# Fitting a nanobody to the strands and loops of a GFA family protein

The site on this target, a GFA family protein from Actinomycetota, poses a mixed chemical problem. Its strands display arginines and glutamate alongside leucine and alanine, while an adjoining loop of cysteines, glycines and a glutamine offers much of its surface as backbone. A binder has to cover the nonpolar parts while making up for the water it displaces from charged and polar groups.

Target sequence: MATLRGSCQCGGVRFELPDHFLSMSFCHCATCKKISGGVGTASGGVRTESIRLLAGEELVRTYQPEEGSAKTFCSVCGSNLFGSGWPNSEFTSVRLSAIDTPFEKRPDGHIYVRSLAAWETLPDDGLERFEAGRRS

Starting nanobody: EVQLVESGGGLVQPGGSLTLSCAASGFTGNIDYMAWYRQAPGKKRELVAGILRYNILVYMDSVKGRFTISRDNAKNSVYLQMNSLRAEDTAVYYCATVISESDEWLWVWGQGTLVTVSS

All structures and binding effects here are computed rather than measured, and may be mistaken. Residues are numbered sequentially along each chain, without an antibody numbering scheme. Each trial mutates the nanobody and is compared with the baseline, the best design up to that point.

## CDR2, CDR3 and the target's arginines

Trial 1 puts isoleucine in place of Leu52 and methionine in place of Arg53, both in CDR2. Leu52 rests on target Gly12. Arg53 lies against target Cys10 and Gly11, shares a backbone hydrogen bond with Cys10, and sits near the like charge of target Arg14.

The predicted effect is negative. The variant cannot be placed reliably on the target, so its contacts are unknown. Any relief of charge repulsion seems to be outweighed by a poorer fit to the loop, though either mutation could be responsible.

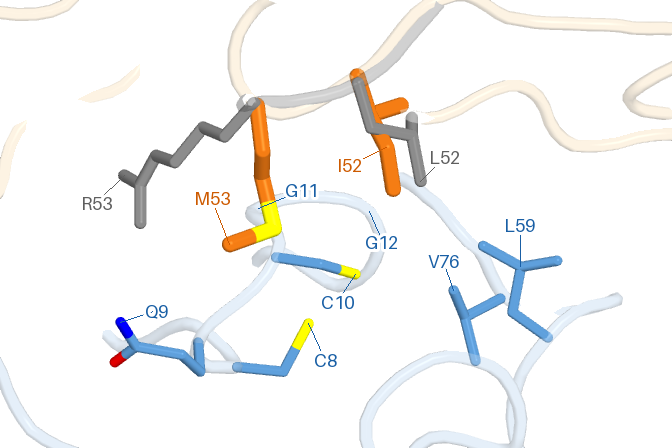
Isoleucine in place of Leu52 and methionine in place of Arg53, overlaid on the baseline pose near target Cys10, Gly11 and Gly12, with old side chains gray, new ones orange and target residues blue. Only one of the repeated predictions is pictured each time, with dashes for its possible hydrogen bonds; a bond that most other predictions lack is treated as absent in the text.

Trial 2 moves to CDR3, with glutamate in place of Ser100 and glycine in place of Ser102. Ser100 has no lasting contact with the target, and Ser102 only grazes target Arg5.

Here the predicted effect is strongly positive, and both mutations enter the baseline. Glu100 lies against target Arg5 and forms a salt bridge with it, while the Gly102 backbone hydrogen-bonds to the same arginine. The nanobody's Trp105 loses contact with target Ser7. Pairing a previously little-used positive charge probably explains the gain, with glycine perhaps helping the loop turn toward it, but the two contributions are not separated.

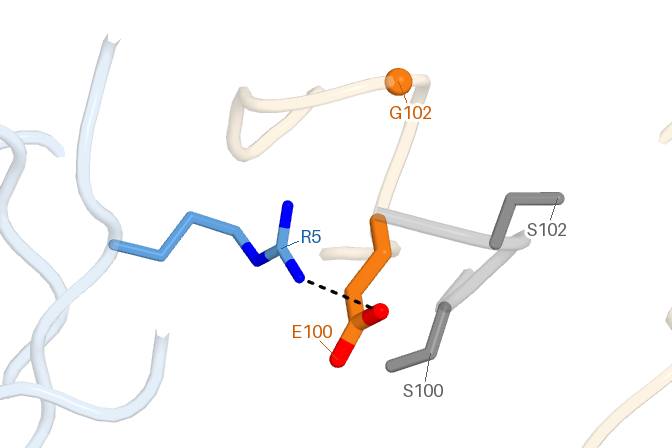
Glutamate in place of Ser100 and glycine in place of Ser102, with target Arg5.

Trial 3 combines glutamine in place of Asp32, in CDR1, with leucine in place of Arg53. Asp32 holds target Arg14 through a salt bridge and a backbone hydrogen bond. In this baseline, Arg53 supplements its earlier contacts with hydrogen bonds to target Ser7 and the backbone of target Cys8.

The pair has a strongly negative predicted effect. The nanobody adopts a different pose, with Gln32 hydrogen-bonded to target Asp108 and Leu53 against target Phe21, Leu22 and Ser23. Removing a salt bridge and arginine's hydrogen-bond donors together plausibly leaves too little to hold the original arrangement.

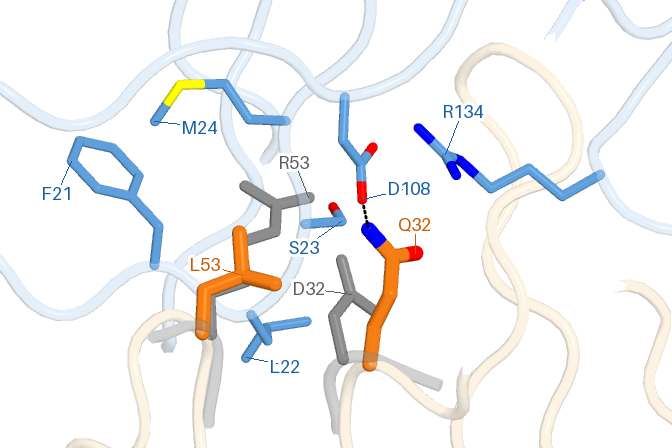
Glutamine in place of Asp32 and leucine in place of Arg53, with the baseline nanobody overlaid on the variant's pose near target Phe21, Leu22, Ser23 and Asp108.

## Around target Gln9, Leu59 and Leu54

In trial 4, valine stands in place of Tyr54, a CDR2 residue that leans on target Gln9.

The predicted effect is strongly negative, and no dependable pose emerges. Because this mutation comes alone, the loss belongs to position 54. A short, branched valine probably cannot reach across the glutamine as a broad aromatic ring does.

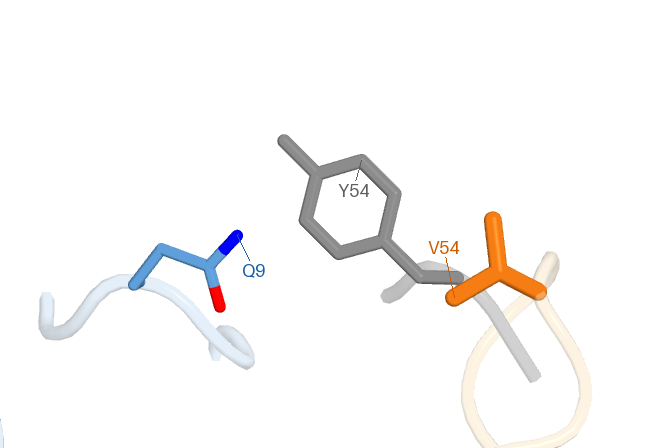
Valine in place of Tyr54, overlaid on the baseline pose beside target Gln9.

Trial 5 introduces leucine in place of Val58, in CDR2, and alanine in place of Asp103, in CDR3. Both original contacts are faint: Val58 brushes target Leu59 and Val76, and Asp103 brushes target Thr3 and Arg5.

Their joint predicted effect is negative. Leu58 settles against target Leu59, and the Ala103 backbone hydrogen-bonds to target Arg5. These look like gains, so the contacts do not explain the result.

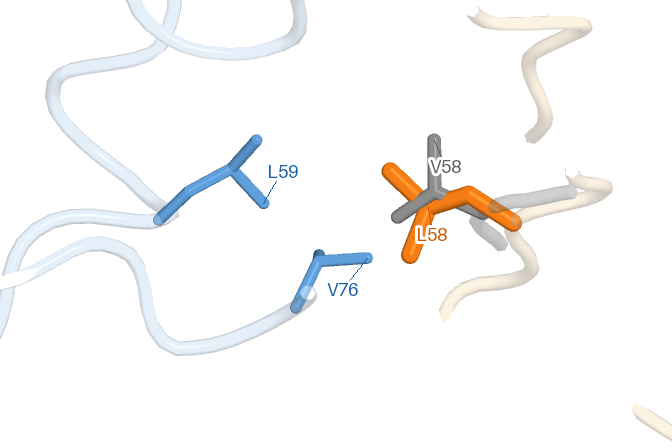
Leucine in place of Val58, with target Leu59 and Val76.

Trial 6 returns to the ring that lies on target Gln9, with proline in place of Tyr54.

This mutation is strongly negative in its predicted effect and leaves the pose unresolved. Proline restricts the backbone and removes its amide hydrogen, but since valine also fares badly, loss of the tyrosine side chain is the simpler inference.

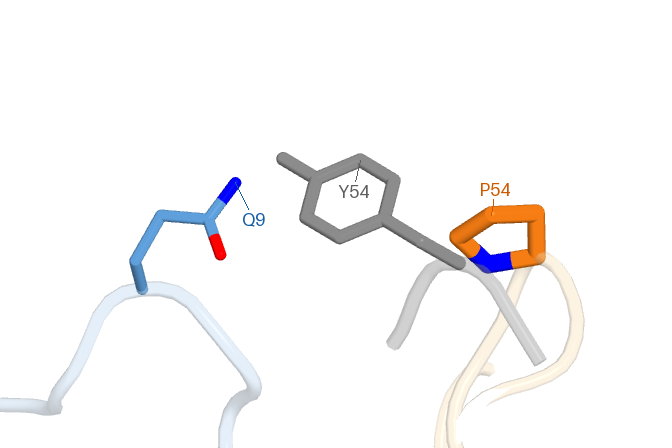
Proline in place of Tyr54, overlaid on the baseline pose beside target Gln9.

Trial 7 places two mutations in CDR3: aspartate in place of Gly102 and threonine in place of Trp107. The Gly102 backbone bonds to target Arg5. Trp107 covers target Leu54 and Ala55 and hydrogen-bonds to the backbone of that leucine.

The predicted effect is roughly neutral, and the baseline stands. Asp102 makes no persistent contact, and Thr107 scarcely reaches target Leu54. The lost interactions may be dispensable, or one mutation may offset the other.

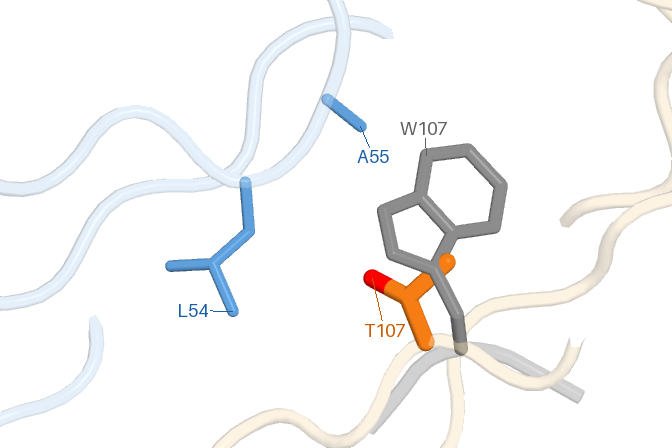
Threonine in place of Trp107, with target Leu54 and Ala55.

## The cysteine loop and target Glu16

Trial 8 pairs tyrosine in place of Leu52 with aspartate in place of Glu104. Leu52 fits against target Cys10 and Gly12. Glu104, in CDR3, touches target Thr3 and Glu16, bringing two negative charges close together.

A strongly negative predicted effect follows, with no trustworthy placement of the nanobody. Tyrosine may be too bulky for the space beside the loop, while aspartate shortens the side chain without removing the charge conflict. Either could account for the loss.

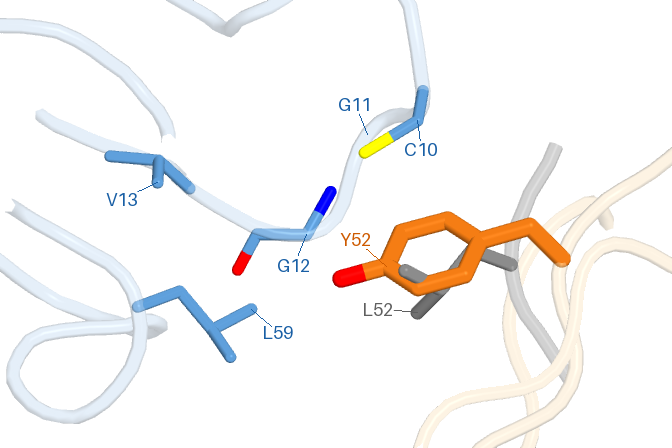
Tyrosine in place of Leu52, overlaid on the baseline pose near target Cys10, Gly11, Gly12 and Val13.

Trial 9 has a single mutation, arginine in place of Glu104, the acidic residue lying against target Thr3 and Glu16.

Its predicted effect is strongly positive, and Arg104 joins Glu100 and Gly102 in the baseline. The arginine still touches both target residues and now forms a salt bridge with Glu16. Turning repulsion into attraction is the likely reason, and it apparently outweighs a new proximity to target Arg52.

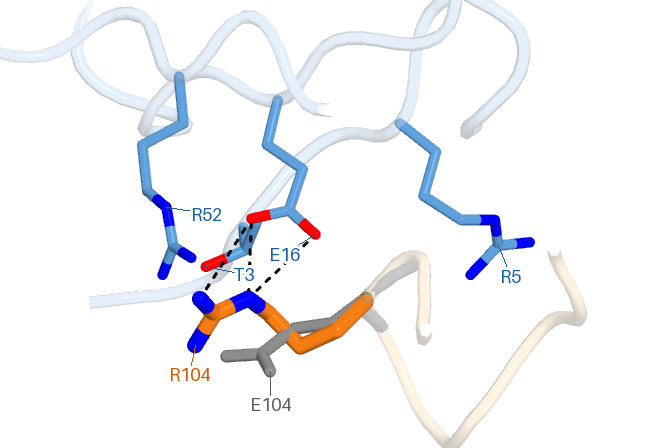
Arginine in place of Glu104, with target Thr3, Arg5, Glu16 and Arg52.

Trial 10 sets valine in place of Ile56, a CDR2 residue in contact with target Cys10.

The predicted effect is essentially nil, so isoleucine stays. Val56 keeps the contact, and elsewhere the backbone of the nanobody's Trp105 gains a hydrogen bond to target Arg52. Isoleucine's extra carbon seems to contribute little here.

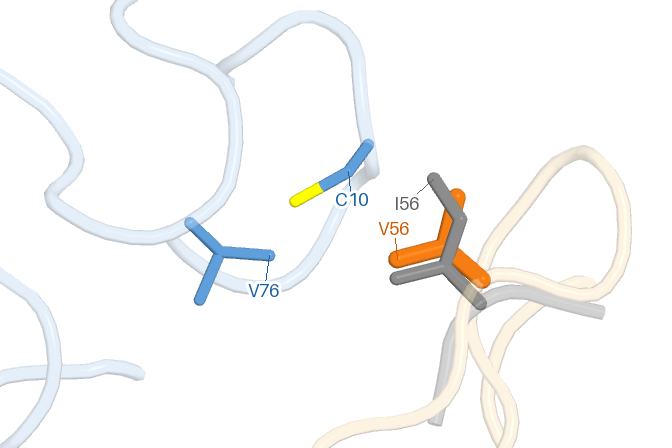
Valine in place of Ile56, with target Cys10 and Val76.

## CDR3 across the target's strands

Trial 11 brings glutamate in place of Val98 and aspartate in place of Glu100. Val98 sits against target Leu54, and Glu100 makes the salt bridge with target Arg5.

Together they have a strongly negative predicted effect, and the complex has no well-defined pose. Glutamate would put a charge against a nonpolar leucine, and the shorter aspartate might reach the arginine less well. The trial cannot distinguish these explanations.

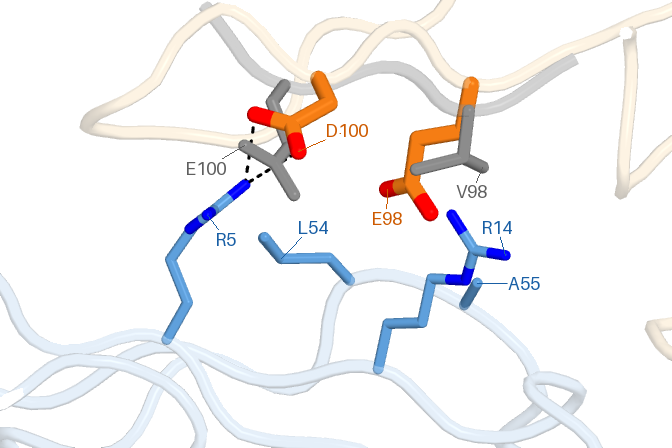
Glutamate in place of Val98 and aspartate in place of Glu100, with target Arg5, Arg14, Leu54 and Ala55.

Trial 12 again uses isoleucine in place of Leu52, now with threonine in place of Gly102. Leu52 contacts target Cys10 and Gly12, and Gly102 bonds through its backbone to target Arg5.

The predicted effect is negative by a wide margin. Both new residues keep those interactions, and the nanobody's Tyr54 gains a hydrogen bond to target Gln9. However, its Ile56 leaves target Cys10, and its Asp103 and Arg104 leave target Thr3. Isoleucine and threonine both branch next to the backbone, which may shift their loops enough to loosen neighboring contacts.

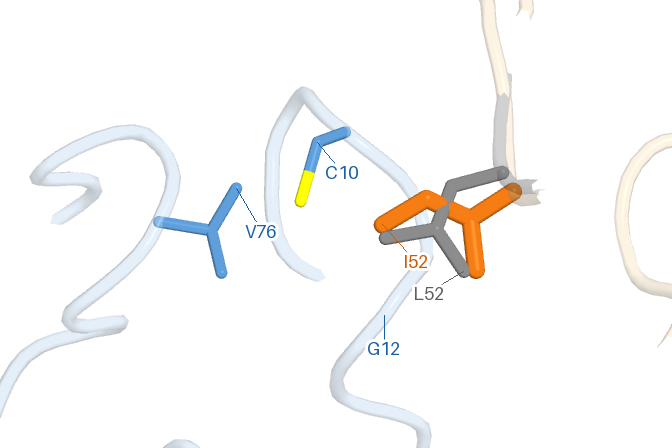
Isoleucine in place of Leu52, with target Cys10, Gly12 and Val76.

Trial 13 puts proline in place of Trp105. This tryptophan lies across target Arg5, Arg14, Phe15 and Leu54 and hydrogen-bonds to the backbone of target Gly6 and Phe15. Its own backbone bonds to target Glu16.

The mutation has a strongly negative predicted effect, with no credible pose. Proline has neither the indole's broad surface nor a hydrogen-bond donor, so packing and hydrogen bonding are probably lost together.

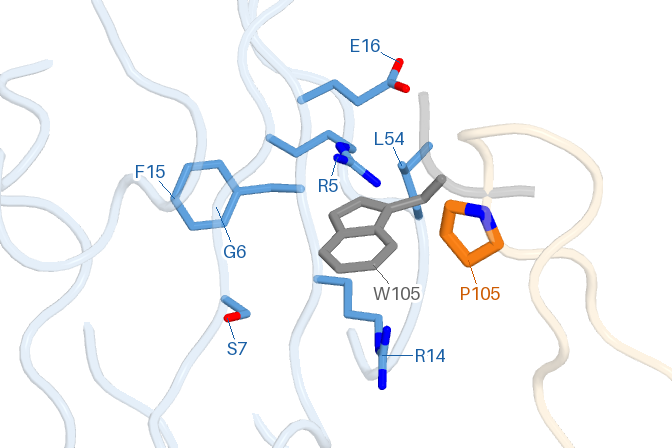
Proline in place of Trp105, with target Arg5, Gly6, Arg14, Phe15, Glu16 and Leu54.

## The surroundings of target Arg14

Trial 14 combines isoleucine in place of Arg53 with glutamate in place of Leu106. Arg53, near target Arg14, hydrogen-bonds to target Ser7, Cys8 and Cys10. Leu106, in CDR3, only skims target Leu54.

For this pair the predicted effect is strongly negative, and the pose is uncertain. Like methionine and leucine, isoleucine cannot supply arginine's side-chain hydrogen bonds, which suggests a common cause. A new charge near target Leu54 could also contribute.

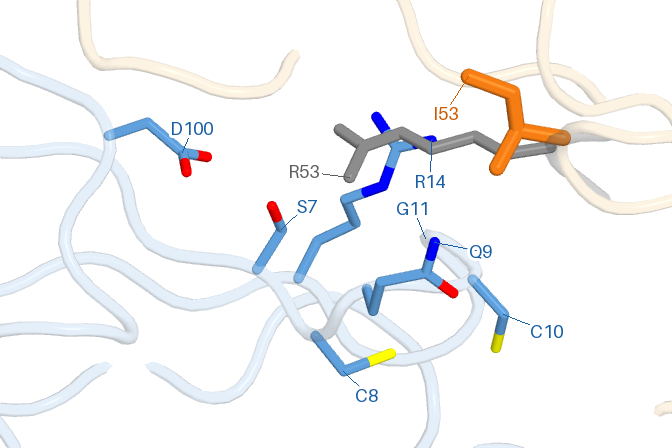
Isoleucine in place of Arg53, overlaid on the baseline pose near target Ser7, Cys8, Cys10, Gly11 and Arg14.

Trial 15 combines arginine in place of Tyr33, in CDR1, with glycine in place of Asp103. Tyr33 makes glancing contact with target Gly11, Gly12, Arg14 and Ala55, while Asp103 rests on target Thr3.

The predicted effect is positive, and both mutations are carried forward. Arg33 hydrogen-bonds to the backbone of target Gly12 and lies against target Arg14 despite their like charges. The backbone bond to target Arg5 passes from Gly102 to Gly103. The nanobody's Asp32 loses its backbone bond to target Arg14, and its Ile56 loses contact with target Cys10. The bond to Gly12 may drive the gain, with Asp32 tempering the repulsion, but added flexibility at position 103 could matter too.

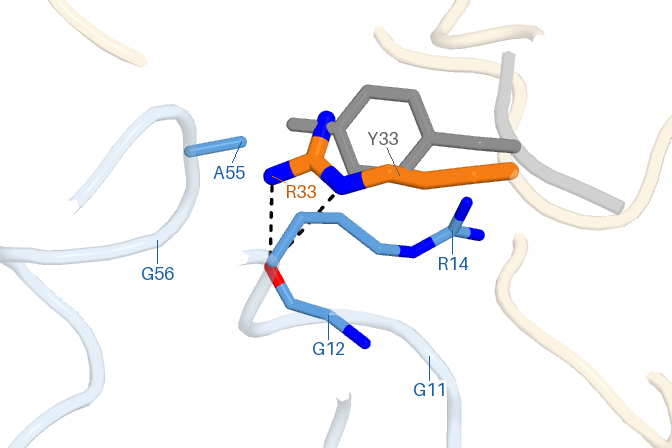
Arginine in place of Tyr33, with target Gly11, Gly12, Arg14 and Ala55.

Trial 16 has tyrosine in place of Arg53 and glutamine in place of Trp105. Arg53 bonds to target Ser7, Cys8 and Cys10, while Trp105 spans target Arg5, Arg14, Phe15, Glu16 and Leu54.

The predicted effect is strongly negative, and no reliable pose is found. Tyrosine is unlikely to reproduce arginine's hydrogen bonds, and glutamine offers far less surface than tryptophan, so both CDR2 and CDR3 probably lose their footing.

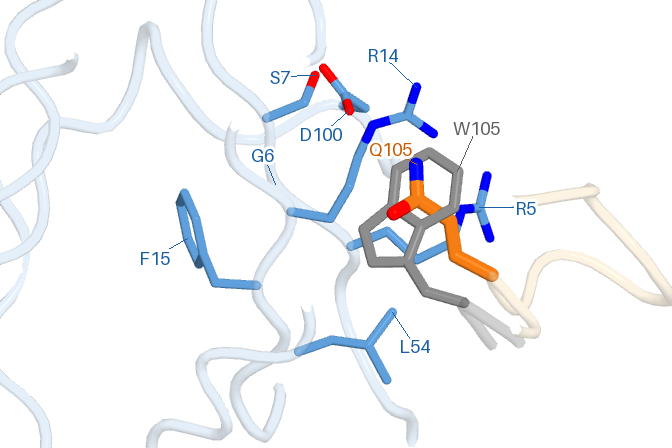
Glutamine in place of Trp105, overlaid on the baseline pose near target Arg5, Gly6, Arg14, Phe15 and Leu54.

## The whole interface

The best design is the variant from trial 15, whose predicted binding is far better than the starting nanobody's and whose interface is modelled with confidence. It differs from the start by Arg33, Glu100, Gly102, Gly103 and Arg104.

Final sequence: EVQLVESGGGLVQPGGSLTLSCAASGFTGNIDRMAWYRQAPGKKRELVAGILRYNILVYMDSVKGRFTISRDNAKNSVYLQMNSLRAEDTAVYYCATVIEEGGRWLWVWGQGTLVTVSS

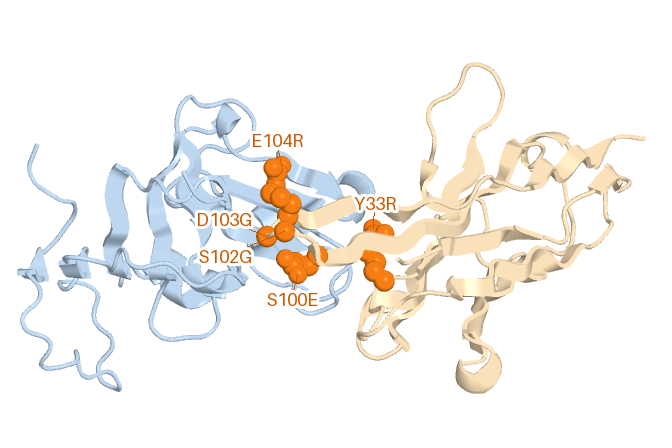
The whole final complex, with the target pale blue, the nanobody pale orange and the side chains that differ from the start as orange spheres.

The predictions favor a CDR3 that matches the strands' charges locally: glutamate at 100 for target Arg5 and arginine at 104 for target Glu16, beside a tryptophan at 105 that spans the strands. Against the cysteine loop, they favor leucine at 52, arginine at 53 and tyrosine at 54. Single mutations support the choices at 54, 104 and 105, while the others rest on paired mutations. With the same caution, the favored nanobody has aspartate at 32 for target Arg14, arginine at 33 for the backbone of target Gly12, nonpolar valine at 98 for target Leu54, and glycines at 102 and 103.

Nanobody position 56 appears to tolerate valine, and threonine at 107 is tolerated alongside aspartate at 102. The predictions argue against an acid facing target Glu16, against the smaller residues tried at nanobody positions 54 and 105 and, less directly, against replacing the nanobody's Leu52 or Arg53 or placing acids beside target Leu54. Added contacts alone do not ensure better predicted binding, and a nearby like charge can be acceptable when the side chain also makes a salt bridge or hydrogen bond.